# Tuning a minibinder against a thioredoxin domain

The target was a thioredoxin domain-containing protein from Staphylococcaceae, possibly a single domain of the full protein.

Target sequence: MKETISTEDILGNIRDRERYIIFGYATMCKTCDIAETMLSVAASTRGISYERINLNFYKTLIEVYQIRSAPALLLFKNGRLVKEVYAFQSVTYLNEVLTEFLIDED

The starting design, a 92-residue minibinder: GLPEAAKRILDFAADIMVVAKLVSPRFKKNPKAQSIERRIERARKRGLKDPFIALKLLKDLLQLMAEEGVLKKKVAEEVFRKAVEMVEEAAQ

Structure prediction before any mutation:
């Protein structure tokens, strides 16, 4: 019974939150399952949550942010897309990505 | 196949172990974690082909991480379930 977050709410979160993380998947995507398994470990060890969305239903987001494929990890800081990951590689790599994301910038 | 699944599970466990040690110095020094790491690396070096032994090692690691607060229990359970599914698919 998972409720689907609206595009308006996603855009609001991007605009209003200091940090916002989106994991985009596609229906019937085995590669997406593997990628999310790695991400869930990395995020959990950092105490971070992320928004999980099925990109098939978010065409506007795909166009606005030029999302190239699924799986996709999108990292937003202060309304700006600062990192896109399409090759998830490893839990270690994702930990490095998340560590950089958490570092404050002037 | 099953031997490939065993290797993938062990490589995944090794990957997770690296991160657990990086984020938690206490976990890195934990004798149980050190023992699990040695067992994983020994299995990888031998080229372990039994995916159920690989699953046991992964389970031991995930459980200890959850016990030590390094990983949420729900995430550990979901990750293990996915690993079991991979072995089941490889057995077909």
């Amino acid at each position: 019974m998972k409720e689907t977050i609206s595009t308006e709410d996603i855009l609001g979160n991007i605009r209003d939150r200091e940090r916002y993380i989106i994991f985009g998947y596609a229906t019937m995507c085995k590669t997406c399952d593997i990628a999310e398994t790695m991400l869930s470990v990395a995020a959990s060890t950092r105490g971070i949550s992320y928004e999980r969305i099925n990109l098939n239903f978010y065409k506007t987001l795909i166009e606005v942010y030029q999302i190239r494929s699924a799986p996709a990890l999108l990292l937003f800081k202060n309304g700006r897309l600062v990192k896109e990951v399409y090759a998830f590689q490893s839990v270690t790599y994702l930990n490095e990505v998340l560590t950089e994301f958490l570092i404050d910038e002037d | 196949g099953l031997p490939e699944a065993a290797k993938r599970i062990l490589d995944f466990a090794a990957d997770i172990m690296v991160v657990a040690k990086l984020v938690s110095p206490r976990f890195k020094k934990n004798p149980k974690a050190q023992s699990i790491e040695r067992r994983i690396e020994r299995a990888r070096k031998r080229g372990l082909k039994d995916p159920f032994i690989a699953l046991k090692l992964l389970k031991d690691l995930l459980q200890l991480m959850a016990e030590e607060g390094v990983l949420k229990k729900k995430v550990a359970e979901e990750v293990f379930r996915k690993a079991v599914e991979m072995v089941e698919e490889a057995a077909q």

All structures and binding outcomes here came from a prediction model, and none was measured.

The binder met a mostly helical surface using helices 1 and 5 and a loop. On helix 1, F12, I16, V19 and V23 covered target T37, V41, T45, V91, T92 and N95, while binder D15 hydrogen-bonded to target V91 and T92. In the loop, L71 touched target V41, and the K72 backbone hydrogen-bonded to target S44. On helix 5, V75 and V79 lay along target T37, S40, V41 and S44, and binder K82 and E89 formed salt bridges with target D33 and K30, respectively.

Each design was made from the best one so far, the incumbent, and compared with it. All mutations were in the binder.

1. L64->E on helix 4 and E85->K on helix 5 replaced residues with no lasting target contact. Predicted binding was essentially unchanged, and the starting design stayed. K85 only grazed target D33, perhaps too loosely for their opposite charges to matter.

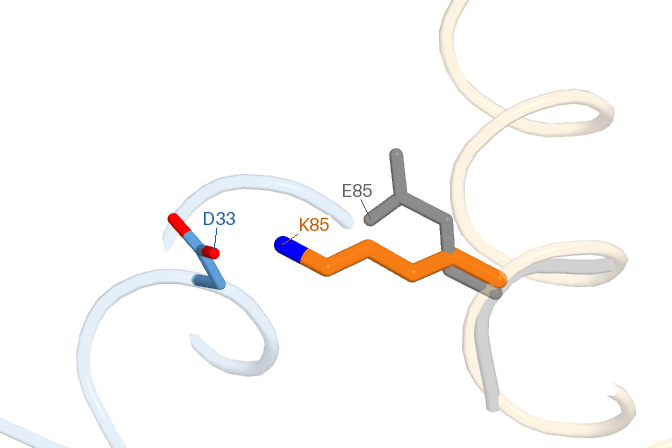
E85->K near target D33, with the old side chain gray, the new one orange and target residues blue. The close-ups each come from a single predicted structure, whose polar contacts are dashed; the text goes by what most predictions agree on, which may be fewer bonds.

2. F12->L replaced a ring resting on target T37 and V91, while F52->E and K56->Q changed helix 4 residues outside the interface. Predicted binding improved, and this became the incumbent. L12 lightly touched target I34, T37, M38 and V91. Binder E89 lost its salt bridge, and E85 now sat near the similarly charged target D33. Leucine may fit this largely nonpolar patch more easily than a rigid ring, though no mutation was tested alone.

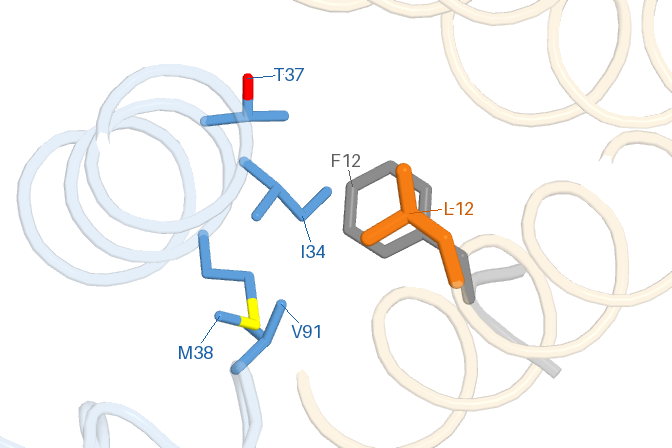
F12->L among target I34, T37, M38 and V91.

3. I16->E and V79->M altered the residues lying against target V41 and T37, respectively. By the model, this design was far less likely to bind, and it was dropped. No reliable binding arrangement emerged. Burying a charge against valine is a plausible cause, though the longer methionine may also have interfered.

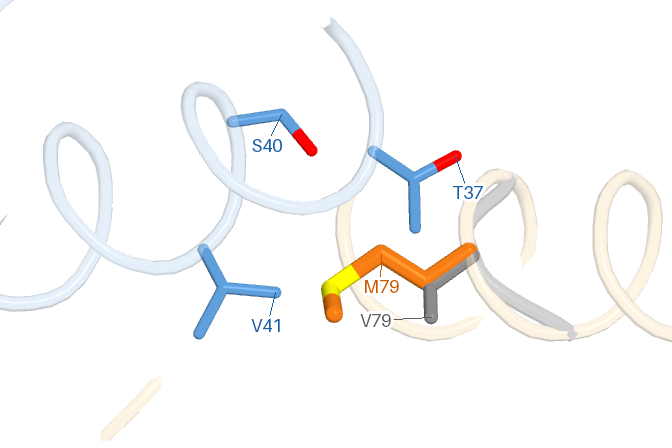
V79->M overlaid on the incumbent's pose, with target T37, S40 and V41.

4. I16->Y changed the same contact with target V41, and E85->S removed the acid near target D33. Predicted binding fell sharply, so neither was kept. The model could not place the binder with confidence, possibly because tyrosine was too bulky for the space isoleucine had filled.

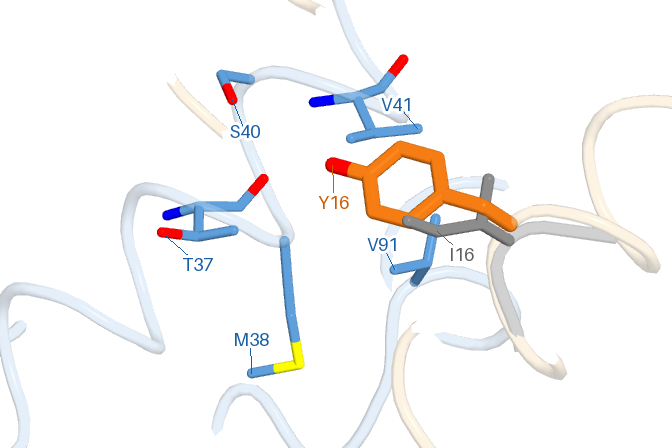
I16->Y overlaid on the incumbent's pose, with target T37, M38, S40, V41 and V91.

5. D15->I replaced the aspartate bonded to target V91 and T92, and V79->H the valine against target T37. The design underperformed badly in silico and was discarded. Its placement was uncertain. Isoleucine's side chain cannot accept hydrogen bonds from the target backbone, so an anchor was probably lost, and histidine may have added crowding.

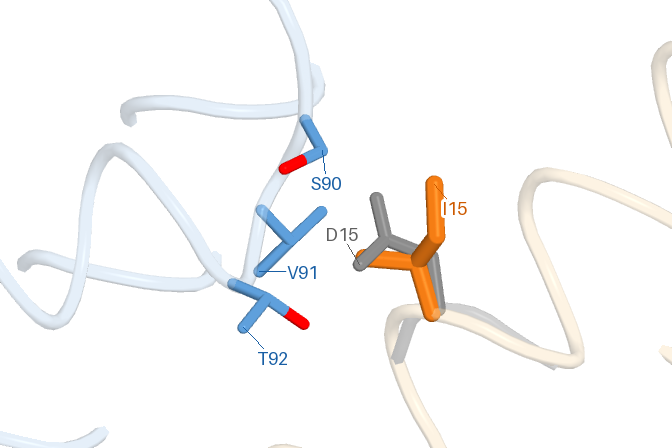
D15->I overlaid on the incumbent's pose, with target S90, V91 and T92.

6. G1->N, A66->V and E88->R changed residues that made no consistent contact with the target. Predicted binding held about level, and the incumbent remained. The new side chains did not engage the target either, which likely explains the result.

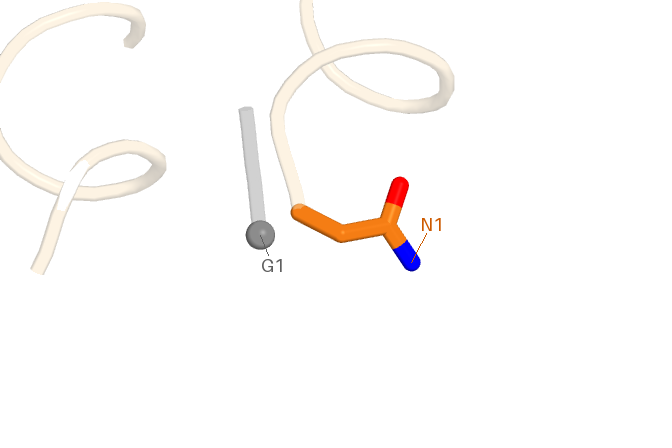
G1->N, with no target residue close enough to draw.

7. L12->W enlarged a residue brushing target I34, T37, M38 and V91, and M65->Y one that just reached target T45. The modelled interface deteriorated severely, and both were rejected. There was no dependable pose to inspect, but either ring could have held the two surfaces apart.

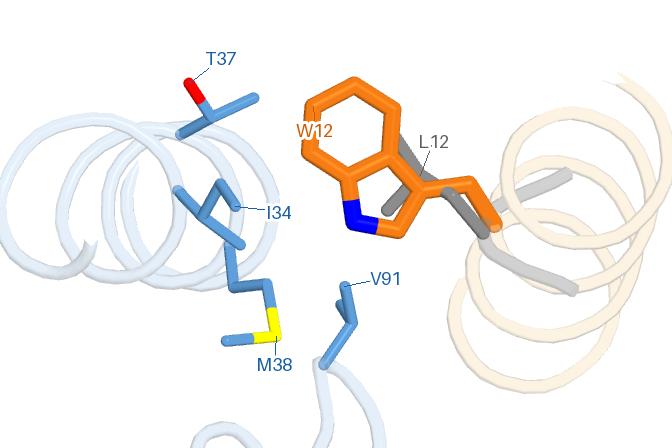
L12->W beside target I34, T37, M38 and V91.

8. D15->S shortened the hydrogen-bonding partner of target V91 and T92, while L71->F replaced the loop leucine on target V41. The pair was expected to reduce affinity greatly and was not carried forward. The model found no convincing placement. Serine lacks aspartate's reach and charge, and phenylalanine may have fitted poorly against the target valine.

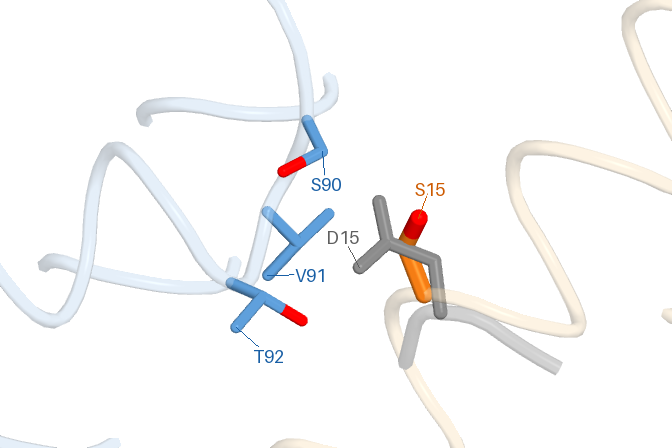
D15->S beside target S90, V91 and T92.

9. P25->S changed a residue outside the interface, E85->K the acid near target D33, and M86->F a marginal contact with target I34. The design performed about as well as the incumbent in silico and did not replace it. K85 formed a salt bridge with target D33, and F86 settled against target I34. Binder K82 met target T37 but also approached the positive target R52, a repulsion that may have offset any gain.

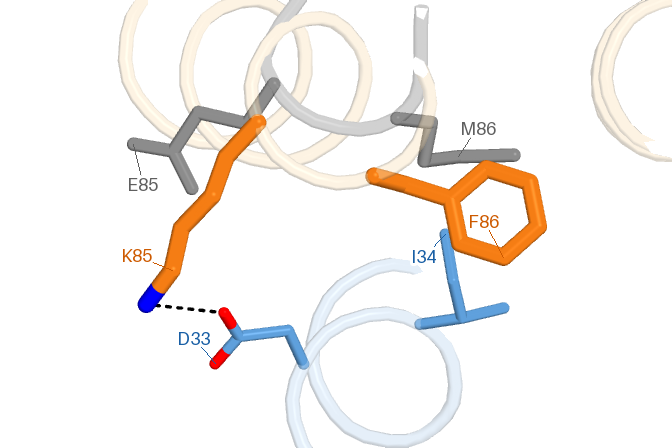
E85->K and M86->F with target D33 and I34.

10. V70->N, V75->Y and V79->L replaced three valines. The first skimmed target S44 and T45, the second rested on target S40 and S44, and the third on target T37. Predicted binding was greatly reduced, and the incumbent stood. No trustworthy complex emerged, perhaps because helix 5 lay too close to the target to accommodate larger side chains.

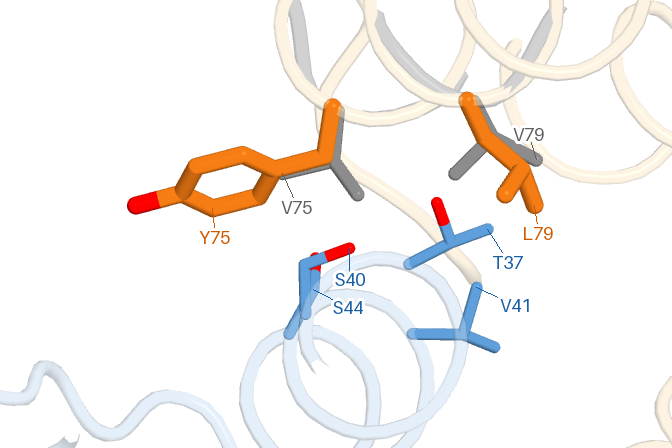
V75->Y and V79->L overlaid on the incumbent's pose, with target T37, S40, V41 and S44.

11. L12->M changed the leucine at the target's nonpolar patch, K72->L the residue bonded to target S44, and E85->A the acid near target D33. The model rated this design less likely to bind, and it was set aside. L72 kept the backbone hydrogen bond and A85 made no stable contact. M12 brushed only target T37, so thinner coverage of the patch may have been the cost.

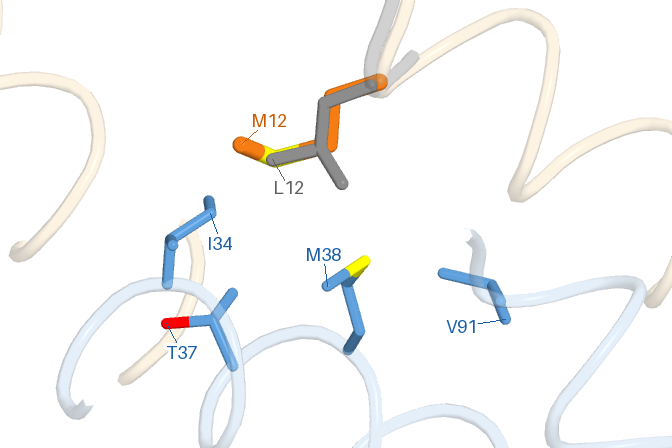
L12->M with target I34, T37, M38 and V91.

12. K72->L and E85->K revisited the neighbors of target S44 and D33, with L12 retained. Predicted binding hardly moved, and neither was adopted. The bond to target S44 survived, as it used the binder's backbone, and K85 paired with target D33 to no evident benefit. This suggested that K72->L was not the main problem in design 11.

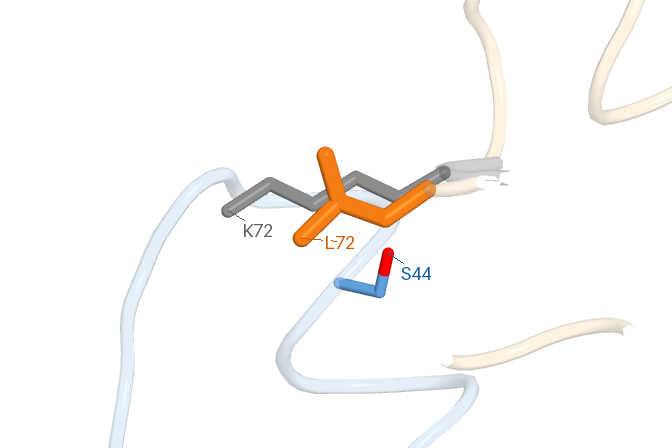
K72->L beside target S44.

13. D15->T replaced the aspartate at target S90, V91 and T92, and V18->L a valine glancing off target T92. Binding became far less likely, by the model, and the design was dropped. Its pose was unresolved. Threonine is polar but short and uncharged, so it probably could not reproduce the aspartate's bonds, although L18 may have contributed.

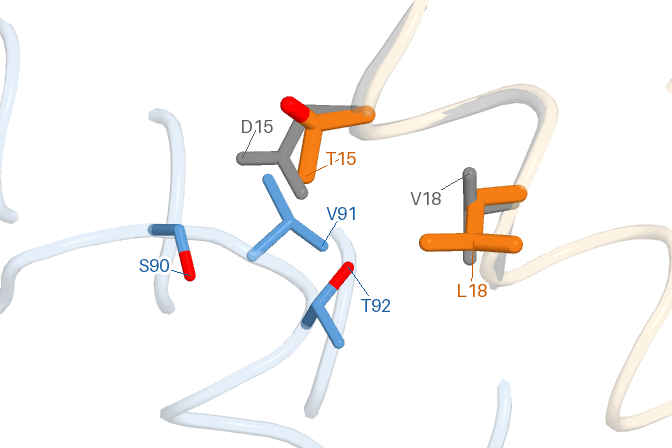
D15->T and V18->L overlaid on the incumbent's pose, with target S90, V91 and T92.

14. D15->F and V79->F put rings in place of the aspartate bonded to target V91 and T92 and the valine on target T37. This design fell far short of the incumbent in silico and was rejected. No contacts could be read reliably, but lost hydrogen bonds and excess bulk were both plausible causes.

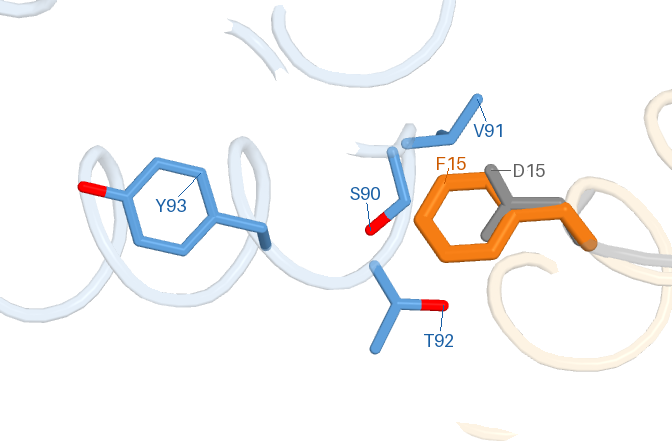
D15->F overlaid on the incumbent's pose, with target S90, V91, T92 and Y93.

15. A83->Q lengthened a residue with no regular target contact, and E85->K reversed the charge near target D33. The design outperformed the incumbent in silico and took its place. Q83 just reached target T37, and binder L12 sat more firmly on that threonine. K85 had no lasting partner, while binder K82 was paired with target E36. Since E85->K had appeared in three designs with unchanged predicted binding, glutamine seemed the likelier contributor, though relief of charge repulsion may have helped.

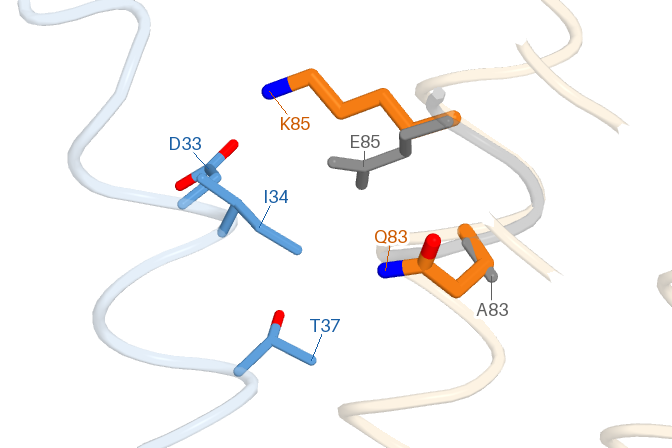
A83->Q and E85->K with target D33, I34 and T37.

16. L12->E, V75->G and K82->G changed the leucine on target T37, the valine on target S40 and S44, and the lysine paired with target E36. The modelled interface deteriorated drastically, and the incumbent stayed. The binder had no credible position. A charge at the nonpolar patch could explain this, as could glycines that remove contacts and loosen a helix.

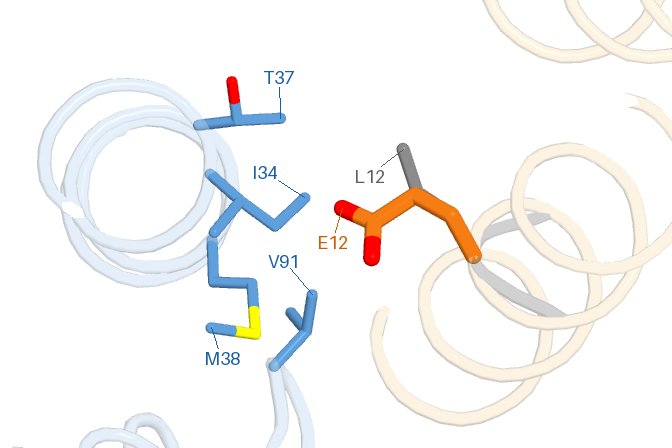
L12->E overlaid on the incumbent's pose, with target I34, T37, M38 and V91.

17. D15->P replaced the partner of target V91 and T92, while V79->M and Q83->S changed a firm and a faint contact with target T37. Together they were expected to reduce affinity sharply, and none was kept. The model settled on no clear pose. Proline would remove the side-chain hydrogen bonds and could distort helix 1, though the other mutations may have shared the blame.

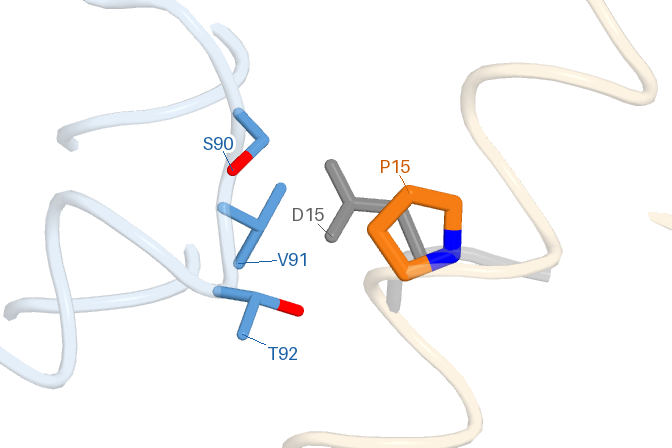
D15->P overlaid on the incumbent's pose, with target S90, V91 and T92.

Design 15 was the best overall, carrying F12->L, F52->E, K56->Q, A83->Q and E85->K. Its interface was confidently modelled, and its predicted binding was far better than that of the starting design.

Final sequence: GLPEAAKRILDLAADIMVVAKLVSPRFKKNPKAQSIERRIERARKRGLKDPEIALQLLKDLLQLMAEEGVLKKKVAEEVFRKQVKMVEEAAQ

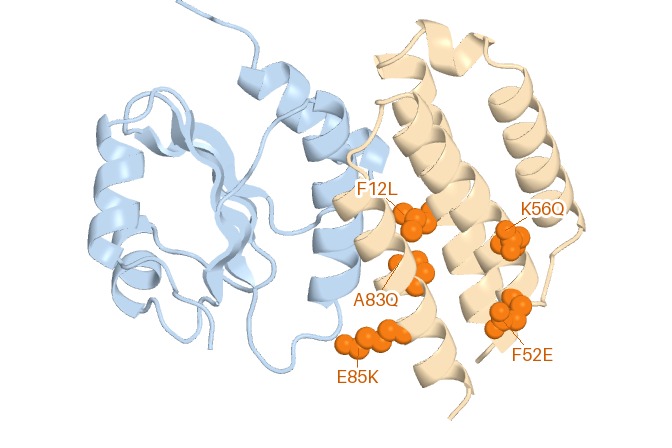
The final complex, with the target pale blue, the binder pale orange and side chains that differ from the start as orange spheres.

The predictions favored a binder that laid modest aliphatic side chains along the target's helices: L12 and V79 on target T37, I16 and L71 on target V41, V75 on target S40 and S44, V23 on target T45, and V19 on target V91, T92 and N95. They also favored aspartate at binder position 15, hydrogen-bonded to the backbone of target V91 and T92 and to that threonine's hydroxyl. Every design that replaced D15, I16 or V79 fared far worse in silico, although each carried other mutations too.

At the edges, binder position 72 bonded to target S44 as either lysine or leucine, and binder K82 paired with a nearby target acid. Q83 and K85 were favored together, but an extra salt bridge to target D33 brought no clear predicted gain. The model's results argued against acids at binder positions 12 and 16, bulky rings in the closely fitted center, and glycine or proline at the helical contact positions.